# Side-chain swaps in a minibinder against phosphate propanoyltransferase

The target is phosphate propanoyltransferase from the Parcubacteria group.

Target sequence, possibly a single domain of the protein: MPVKIPVEISARHIHLSQGDLEVLFGKGYCLTQKKALTQPDEFAAQETVTVRFQDKEIPQVRVIIPLRPRTQLEISLTDAYGMGLLTVIKQSGDLKGTPGVLLMGPKGRVELKEGVIVAQRHLHVSFREALKLGINGQKTVSVKVNGQRMTTFHNILVRKAENYRLTMHLDTDEGNAAGIADKTFGELII

Starting binder sequence: GESPEELFERLLRELFPLMMKQFEEKLRQAGGRNARRLFREFMKEFMRVVPDVRKYVEEEARRQ

A model of the two together, with the target as the first chain:
């Protein structure tokens, strides 16, 4: 019997440091929750920033709550190509050697020295659920997404935490490849 | 809040009984046979869990 995995598309977004938040939005600024996300205590904020590299911009990039120690911009390969930005596929939080961009907010600008990634596709799972699924020893898994554009994704990084809710995250390029219009389910391949 | 060491210990205290329950069920299903092999498999699984929890705790500490 196949194990069903919830699959979600992670569109471009940014996690801000406290310092960068204050430059972009003002000292003491508090982000406003717009929508709860699947993972506990994570929210899309009402606030957005504009991202610039050379003469190209992406406006209205969504800010995610909570803040992080270091600002991280997550984009697709298609976004990077359109901006002429050479970036790398990385796990979230792994920013060494990544390119930077100019960030613009209503109160100021931040010249981000590094922090732009294309996120490695990944599976969020709690330690308890990973034991139940029998994937505790696997660094990566494979998931089949059925449909007219049926696609099996390999090299899905398993990310464990105390309170993660089981969800596979794909970027917009990957979602388009599999014909995912919104949310769906995939079949875990052990 | 919890110190990194307290979080590490708490997570292992929560996970170990679950792993023990899985091992005991496998042993019961085998009718007590293969106990040494099943225990070795349990120990291998536990030795994988410990570093994974440590990595998570270290990452959480950096977010503070």
């Amino acid at each position: 019997m196949p194990v069903k995995i919830p699959v979600e598309i992670s569109a471009r977004h940014i996690h801000l440091s406290q310092g960068d938040l204050e430059v972009l939005f003002g000292k003491g600024y508090c982000l406003t929750q717009k929508k709860a996300l699947t993972q506990p205590d994570e929210f899309a904020a009402q606030e957005t920033v504009t991202v610039r590299f050379q003469d190209k911009e992406i406006p209205q990039v969504r800010v995610i709550i909570p803040l992080r120690p270091r600002t991280q911009l997550e984009i697709s390969l298609t976004d990077a190509y359109g901006m002429g930005l050479l970036t790398v596929i990385k796990q979230s939080g792994d920013l060494k050697g990544t390119p930077g961009v100019l960030l613009m907010g209503p109160k100021g600008r931040v010249e981000l020295k590094e922090g732009v990634i294309v996120a490695q596709r990944h599976l969020h799972v709690s330690f308890r659920e990973a034991l139940k699924l029998g994937i505790n020893g696997q660094k990566t898994v494979s998931v089949k997404v059925n449909g007219q554009r049926m696609t099996t994704f390999h090299n899905i990084l398993v990310r464990k935490a105390e309170n993660y809710r089981l969800t596979m995250h794909l970027d917009t390029d990957e979602g388009n490849a599999a014909g995912i219009a919104d949310k769906t389910f995939g079949e875990l391949i052990i | 809040g919890e110190s990194p060491e307290e979080l590490f210990e708490r997570l292992l205290r929560e996970l170990f009984p679950l792993m023990m329950k899985q091992f005991e069920e496998k042993l019961r299903q085998a009718g007590g046979r293969n106990a040494r092999r099943l225990f070795r498999e349990f120990m291998k699984e536990f030795m994988r869990v410990v570093p994974d929890v440590r990595k998570y705790v270290e990452e959480e500490a950096r977010r503070q």

All structures and outcomes described here are model predictions, and none has been checked by experiment.

## Step 1: D52N and R62F

With the swaps D52N and R62F, the binder ranks far worse than the starting design, which remains the incumbent, the best design so far. Both positions lie in the binder's second helix, where D52 forms a salt bridge with target K160 and R62 only grazes target P69. The variant cannot be placed reliably on the target. Asparagine keeps roughly the shape of aspartate without its charge, so the lost ion pair is a plausible cause, although the new phenylalanine may contribute.

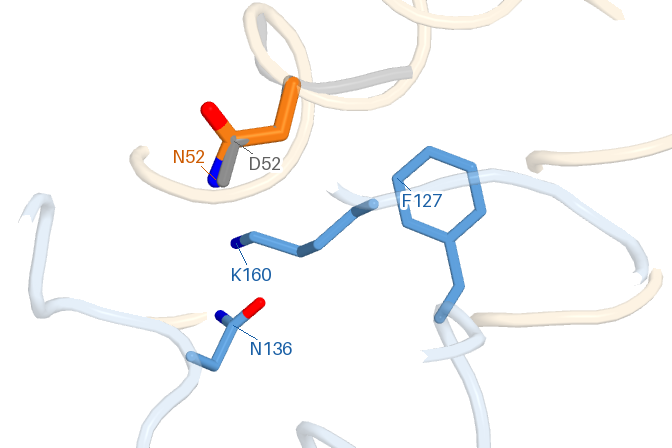
Binder swap D52N, overlaid on the earlier pose near target F127, N136 and K160, with the old side chain gray, the new one orange and target residues blue. Each close-up shows one of several predicted models, with close polar atoms joined by dashes; the text follows the consensus of the predictions, so the two can differ.

## Step 2: E45T

E45T is predicted to bind more tightly, and this variant becomes the incumbent. Position 45, in the second helix, rests against the target's loop residue N136 as either glutamate or threonine, and binder V49 now meets N136 as well. A shorter, uncharged side chain may let this stretch of helix settle closer to the loop.

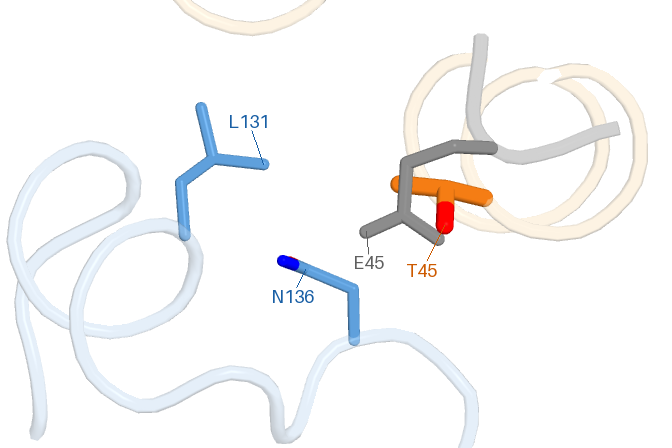
Binder swap E45T, with target L131 and N136.

## Step 3: E14F and M19L

When E14F and M19L are made together in the first helix, the modelled interface deteriorates sharply, and neither is kept. In the incumbent, binder E14 pairs with target R128, although it also lies near the negatively charged target E162, and binder M19 leans on target L131. No dependable binding mode emerges for the variant. Phenylalanine cannot make the salt bridge, and branched leucine may fit less readily than flexible methionine, but the two effects cannot be separated.

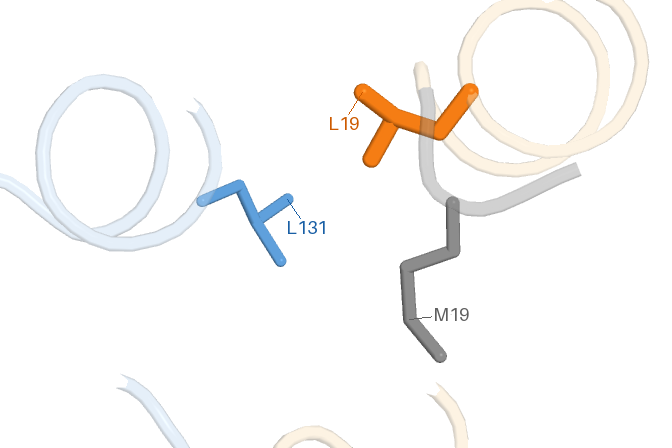
Binder swap M19L, overlaid on the earlier pose beside target L131.

## Step 4: L7F and L18F

The pair L7F and L18F is expected to hurt considerably, so the incumbent stands. In the binder's first helix, L7 brushes target E162, while L18 sits against R128 and L131 on a target helix. With both replaced, the binder's position becomes uncertain. A rigid phenyl ring may be too bulky for one or both sites.

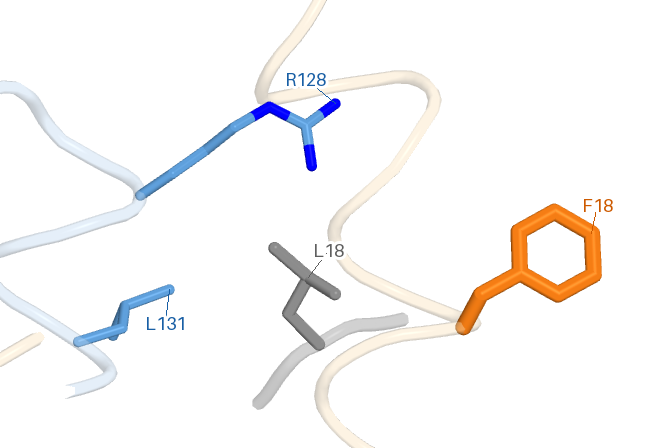
Binder swap L18F, overlaid on the earlier pose with target R128 and L131.

## Step 5: E6Q

E6Q leaves predicted affinity essentially unchanged and is not adopted. Neither glutamate nor glutamine at this first-helix position makes lasting contact with the target, which probably explains why removing the charge matters little.

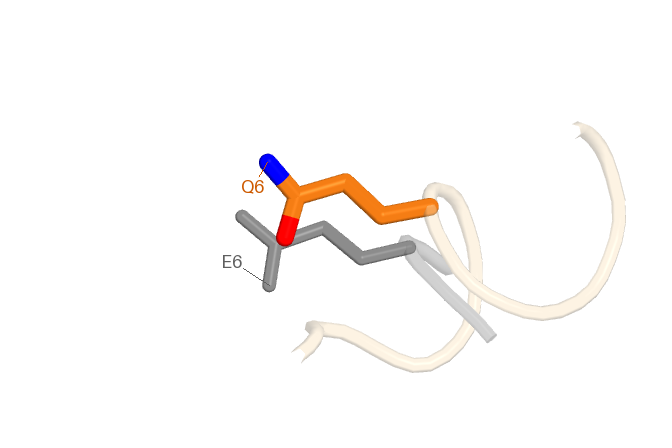
Binder swap E6Q, with no target residue near enough to draw.

## Step 6: R10S and R63I

After R10S and R63I, predicted affinity falls steeply, and the incumbent is retained. Binder R10, in the first helix, forms a salt bridge with target E162, whereas R63, at the end of the second, lies near the like charges of target R68 and R159. The variant has no trustworthy placement. Isoleucine should relieve that repulsion, so suspicion falls on serine, which is short and uncharged, though neither swap is tried alone.

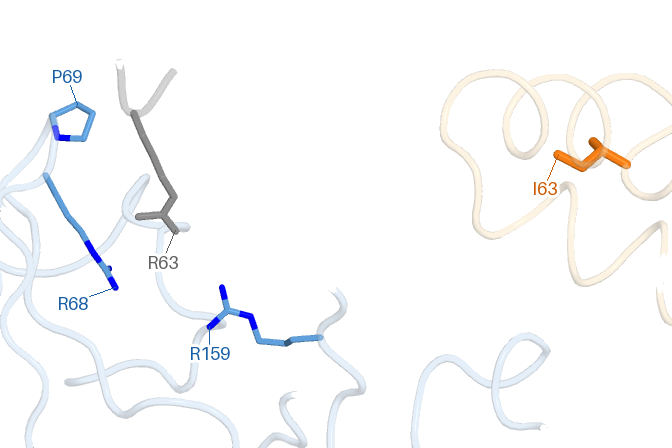
Binder swap R63I, overlaid on the earlier pose near target R68, P69 and R159.

## Step 7: L7H and L18I

Combining L7H with L18I improves the modelled interface, and both are carried into a new incumbent. Where binder L7 only brushed target E162, H7 makes a hydrogen bond to it. Binder I18 keeps leucine's contacts with target R128 and L131 and also reaches K132.

Elsewhere, binder L11 gains contact with target F127, and binder Y56 forms a hydrogen bond to the backbone of target E162. Binder V49 loosens its contact with target N136, and binder R63 is no longer close to target R68.

The comparison with step 4 suggests that position 7 benefits from a polar partner for the carboxylate, that position 18 suits a compact aliphatic group, or both. Neither swap can take the credit alone.

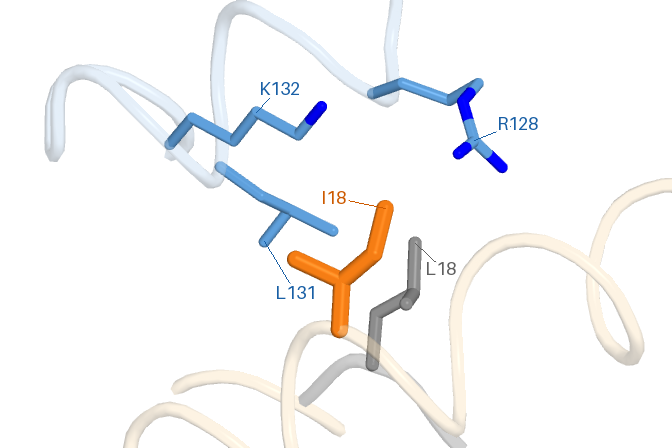
Binder swap L18I, with target R128, L131 and K132.

## Step 8: E14T and V53L

A binder carrying E14T and V53L is predicted to bind much more weakly and is set aside. In the current incumbent, binder E14 no longer shows its salt bridge, only its proximity to the like-charged target E162. Binder V53, in the second helix, lies against target F127. The variant finds no well-defined position. Since threonine should ease the repulsion, crowding of F127 by the larger leucine is a reasonable guess. However, both variants that replace E14 fare badly, so the glutamate may matter more than its contacts suggest.

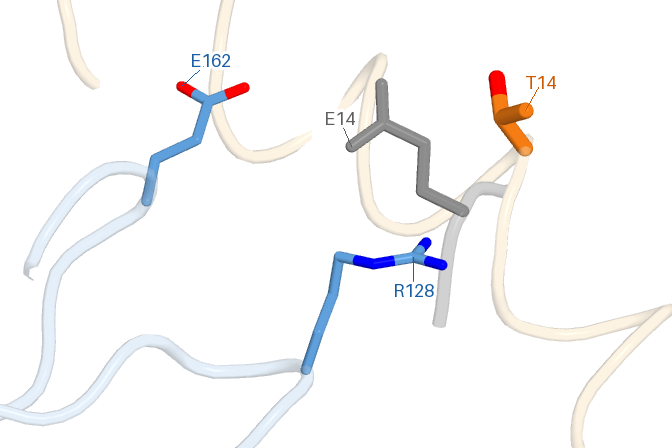
Binder swap E14T, overlaid on the earlier pose with target R128 and E162.

## Step 9: M19Y

M19Y ranks far worse than the incumbent and is dropped. Tyrosine still touches target L131, as methionine does, but binder L11 loses target F127 and binder I18 loses target K132. The broad ring may shift the first helix enough to disturb contacts elsewhere along it.

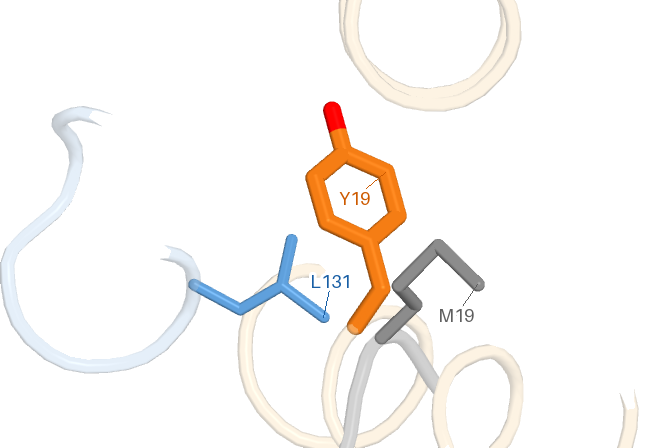
Binder swap M19Y, beside target L131.

## Step 10: M19R

With M19R, predicted affinity falls a long way, so methionine stays. The swap puts a charged group where the binder meets the nonpolar target L131, and no convincing pose results. Taken with tyrosine, and more tentatively with the leucine of step 3, this suggests that the site needs a side chain that is slender, flexible and nonpolar.

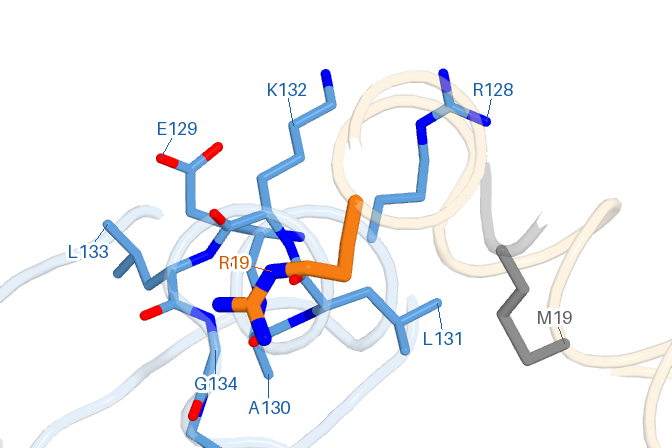
Binder swap M19R, overlaid on the earlier pose beside target residues R128 through I135.

## Step 11: V50A

V50A ranks about level with the incumbent, which is kept. This second-helix position has no persistent target contact before or after the swap, so trimming the side chain appears to take nothing from the interface.

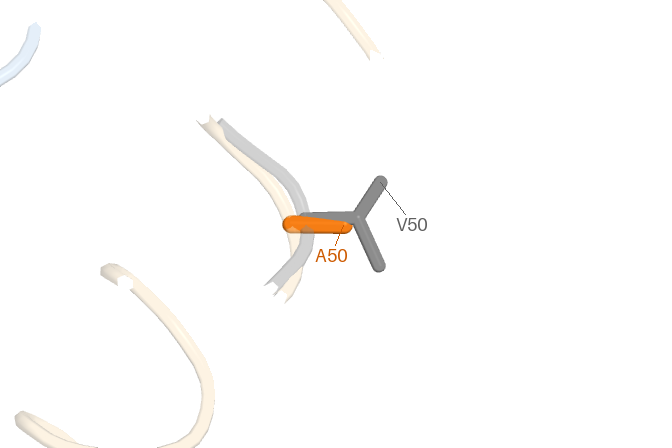
Binder swap V50A, with no target residue within drawing range.

## Step 12: F16L and V49T

Together, F16L and V49T are expected neither to help nor to hurt, and they are not carried forward. Binder position 16, in the first helix, does not engage the target with either side chain. At binder position 49, threonine skims target L131 and N136 just as valine does, and its similar size and branching probably make it an easy substitute.

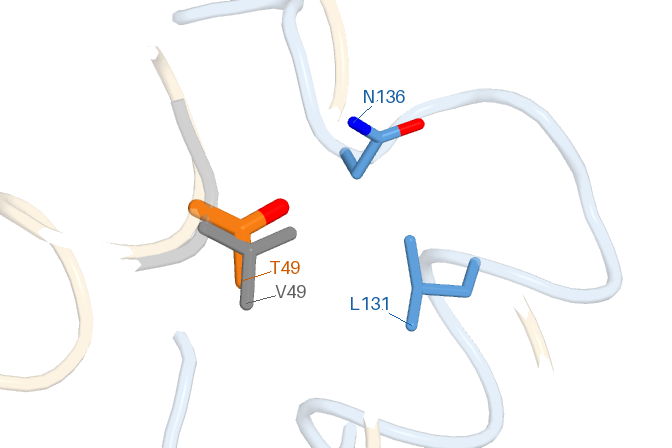
Binder swap V49T, with target L131 and N136.

## Step 13: K44E and V49T

Pairing K44E with V49T makes no appreciable difference to the modelled interface, and the incumbent holds. Binder T49 again makes only glancing contact with target L131 and N136. Position 44, also in the second helix, has no regular target partner as lysine or glutamate, which may be why even a charge reversal is tolerated.

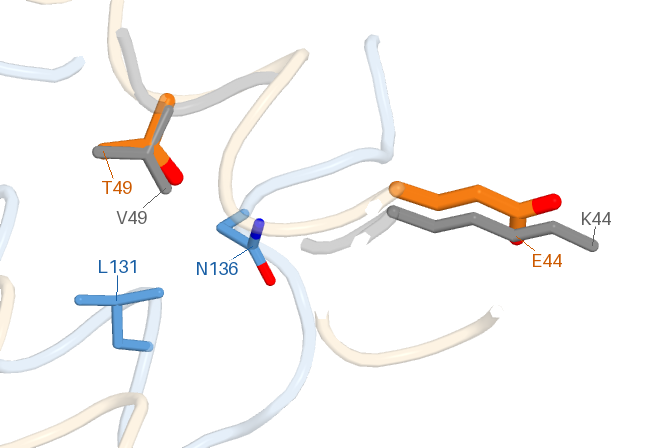
Binder swaps V49T and K44E, with target L131 and N136.

## Step 14: M20Q

The M20Q variant is predicted to bind about as tightly as the incumbent and does not replace it. Although it adjoins the sensitive M19, binder position 20 makes no sustained target contact with either residue. Successive residues point about 100 degrees apart around a helix, so neighbours can have very different roles.

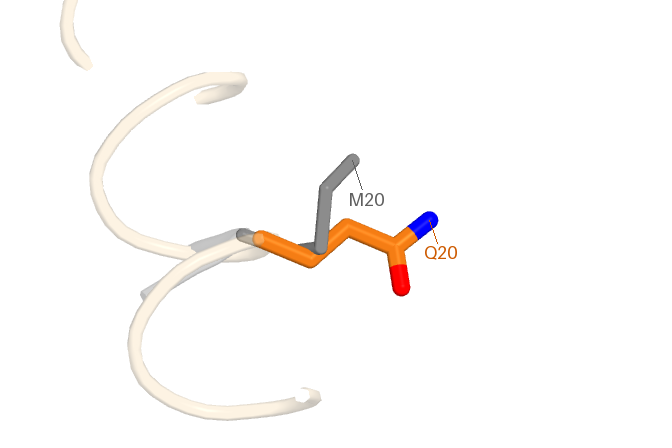
Binder swap M20Q, with no target residue close enough to show.

## Step 15: L11N and D52I

L11N and D52I cause a large fall in predicted affinity, and both are discarded. Binder L11 nestles against target F127 and E162, while binder D52 pairs with target K160. The variant's binding mode is unresolved. Asparagine is a poor replacement for leucine against an aromatic ring, and isoleucine cannot form an ion pair, so either could be responsible. As in step 1, the loss of D52 accompanies a poor result without being isolated.

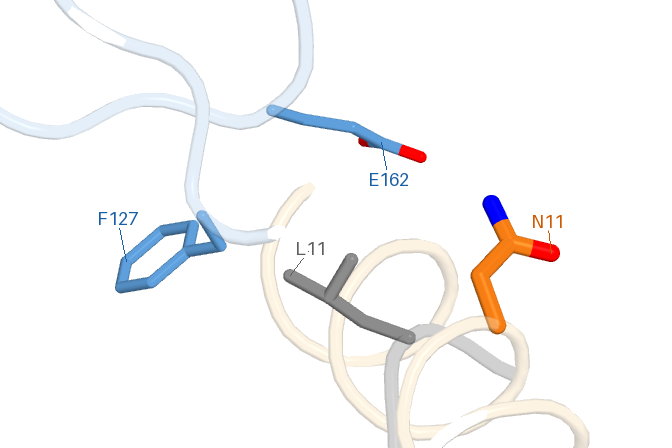
Binder swap L11N, overlaid on the earlier pose with target F127 and E162.

## Step 16: R48A and V49P

With R48A and V49P in the second helix, the design ranks far worse, leaving the incumbent in place. Binder R48 lies against the target's loop residue G137, and binder V49 lightly touches target L131 and N136. The variant cannot be positioned with any certainty. Because threonine is tolerated at 49, a likely explanation is that proline, which lacks a backbone amide hydrogen, distorts the helix. Shortening R48 may add to the damage.

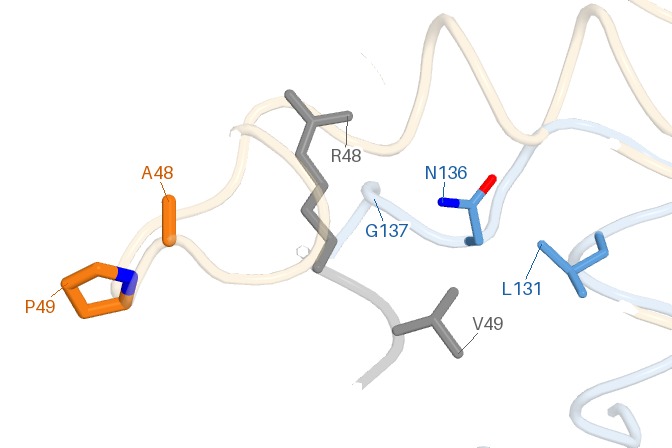
Binder swaps V49P and R48A, overlaid on the earlier pose with target L131, N136 and G137.

## Step 17: E24R

For E24R, the ranking hardly moves, and the swap is not retained. Neither side chain at this first-helix position stays in contact with the target, so the reversed charge presumably has little to act on.

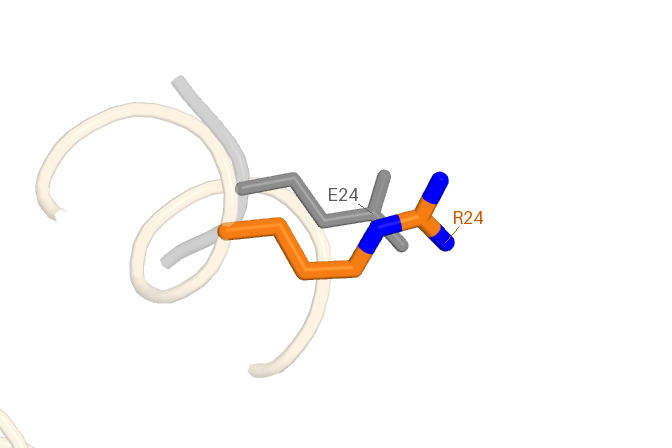
Binder swap E24R, with no target residue near enough to appear.

## The resulting design

The best design overall is the incumbent from step 7, which carries L7H, L18I and E45T. It ranks far better than the starting binder, and its interface is predicted with confidence.

Final binder sequence: GESPEEHFERLLRELFPIMMKQFEEKLRQAGGRNARRLFREFMKTFMRVVPDVRKYVEEEARRQ

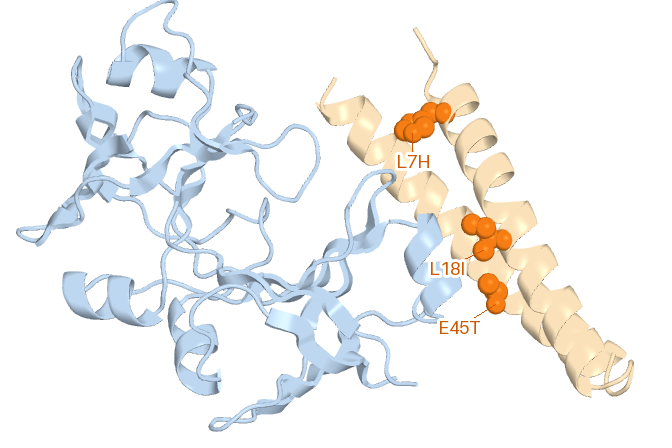
The whole final complex, with the target pale blue, the binder pale orange and the side chains that differ from the start as orange spheres.

## What the target wants from a binder

The predictions favor a largely nonpolar face against the target helix bearing F127, R128, L131 and K132. Binder L11, L15, V53 and Y56 gather around target F127, while binder L15, I18 and M19 cover target L131. Compact aliphatic side chains appear to suit positions 11, 18 and 53, and flexible methionine suits 19, where the evidence against tyrosine and arginine is direct.

Around this patch, the favored design supplies polar partners. Target E162 receives a hydrogen bond from binder H7, a salt bridge from R10 and a backbone hydrogen bond from Y56. Binder D52 pairs with target K160, and binder Q22 hydrogen-bonds to the backbone of target L131. Near the target's N136–G137 loop, threonine is preferred to glutamate at binder position 45, and binder R48 provides contact.

The predictions argue against added bulk on the nonpolar face, proline within the second helix, and removal of R10, E14 or D52, although most of these cautions rest on paired swaps. The swaps tried at binder positions 6, 16, 20, 24, 44 and 50, which make no lasting target contact, are tolerated but bring no predicted gain.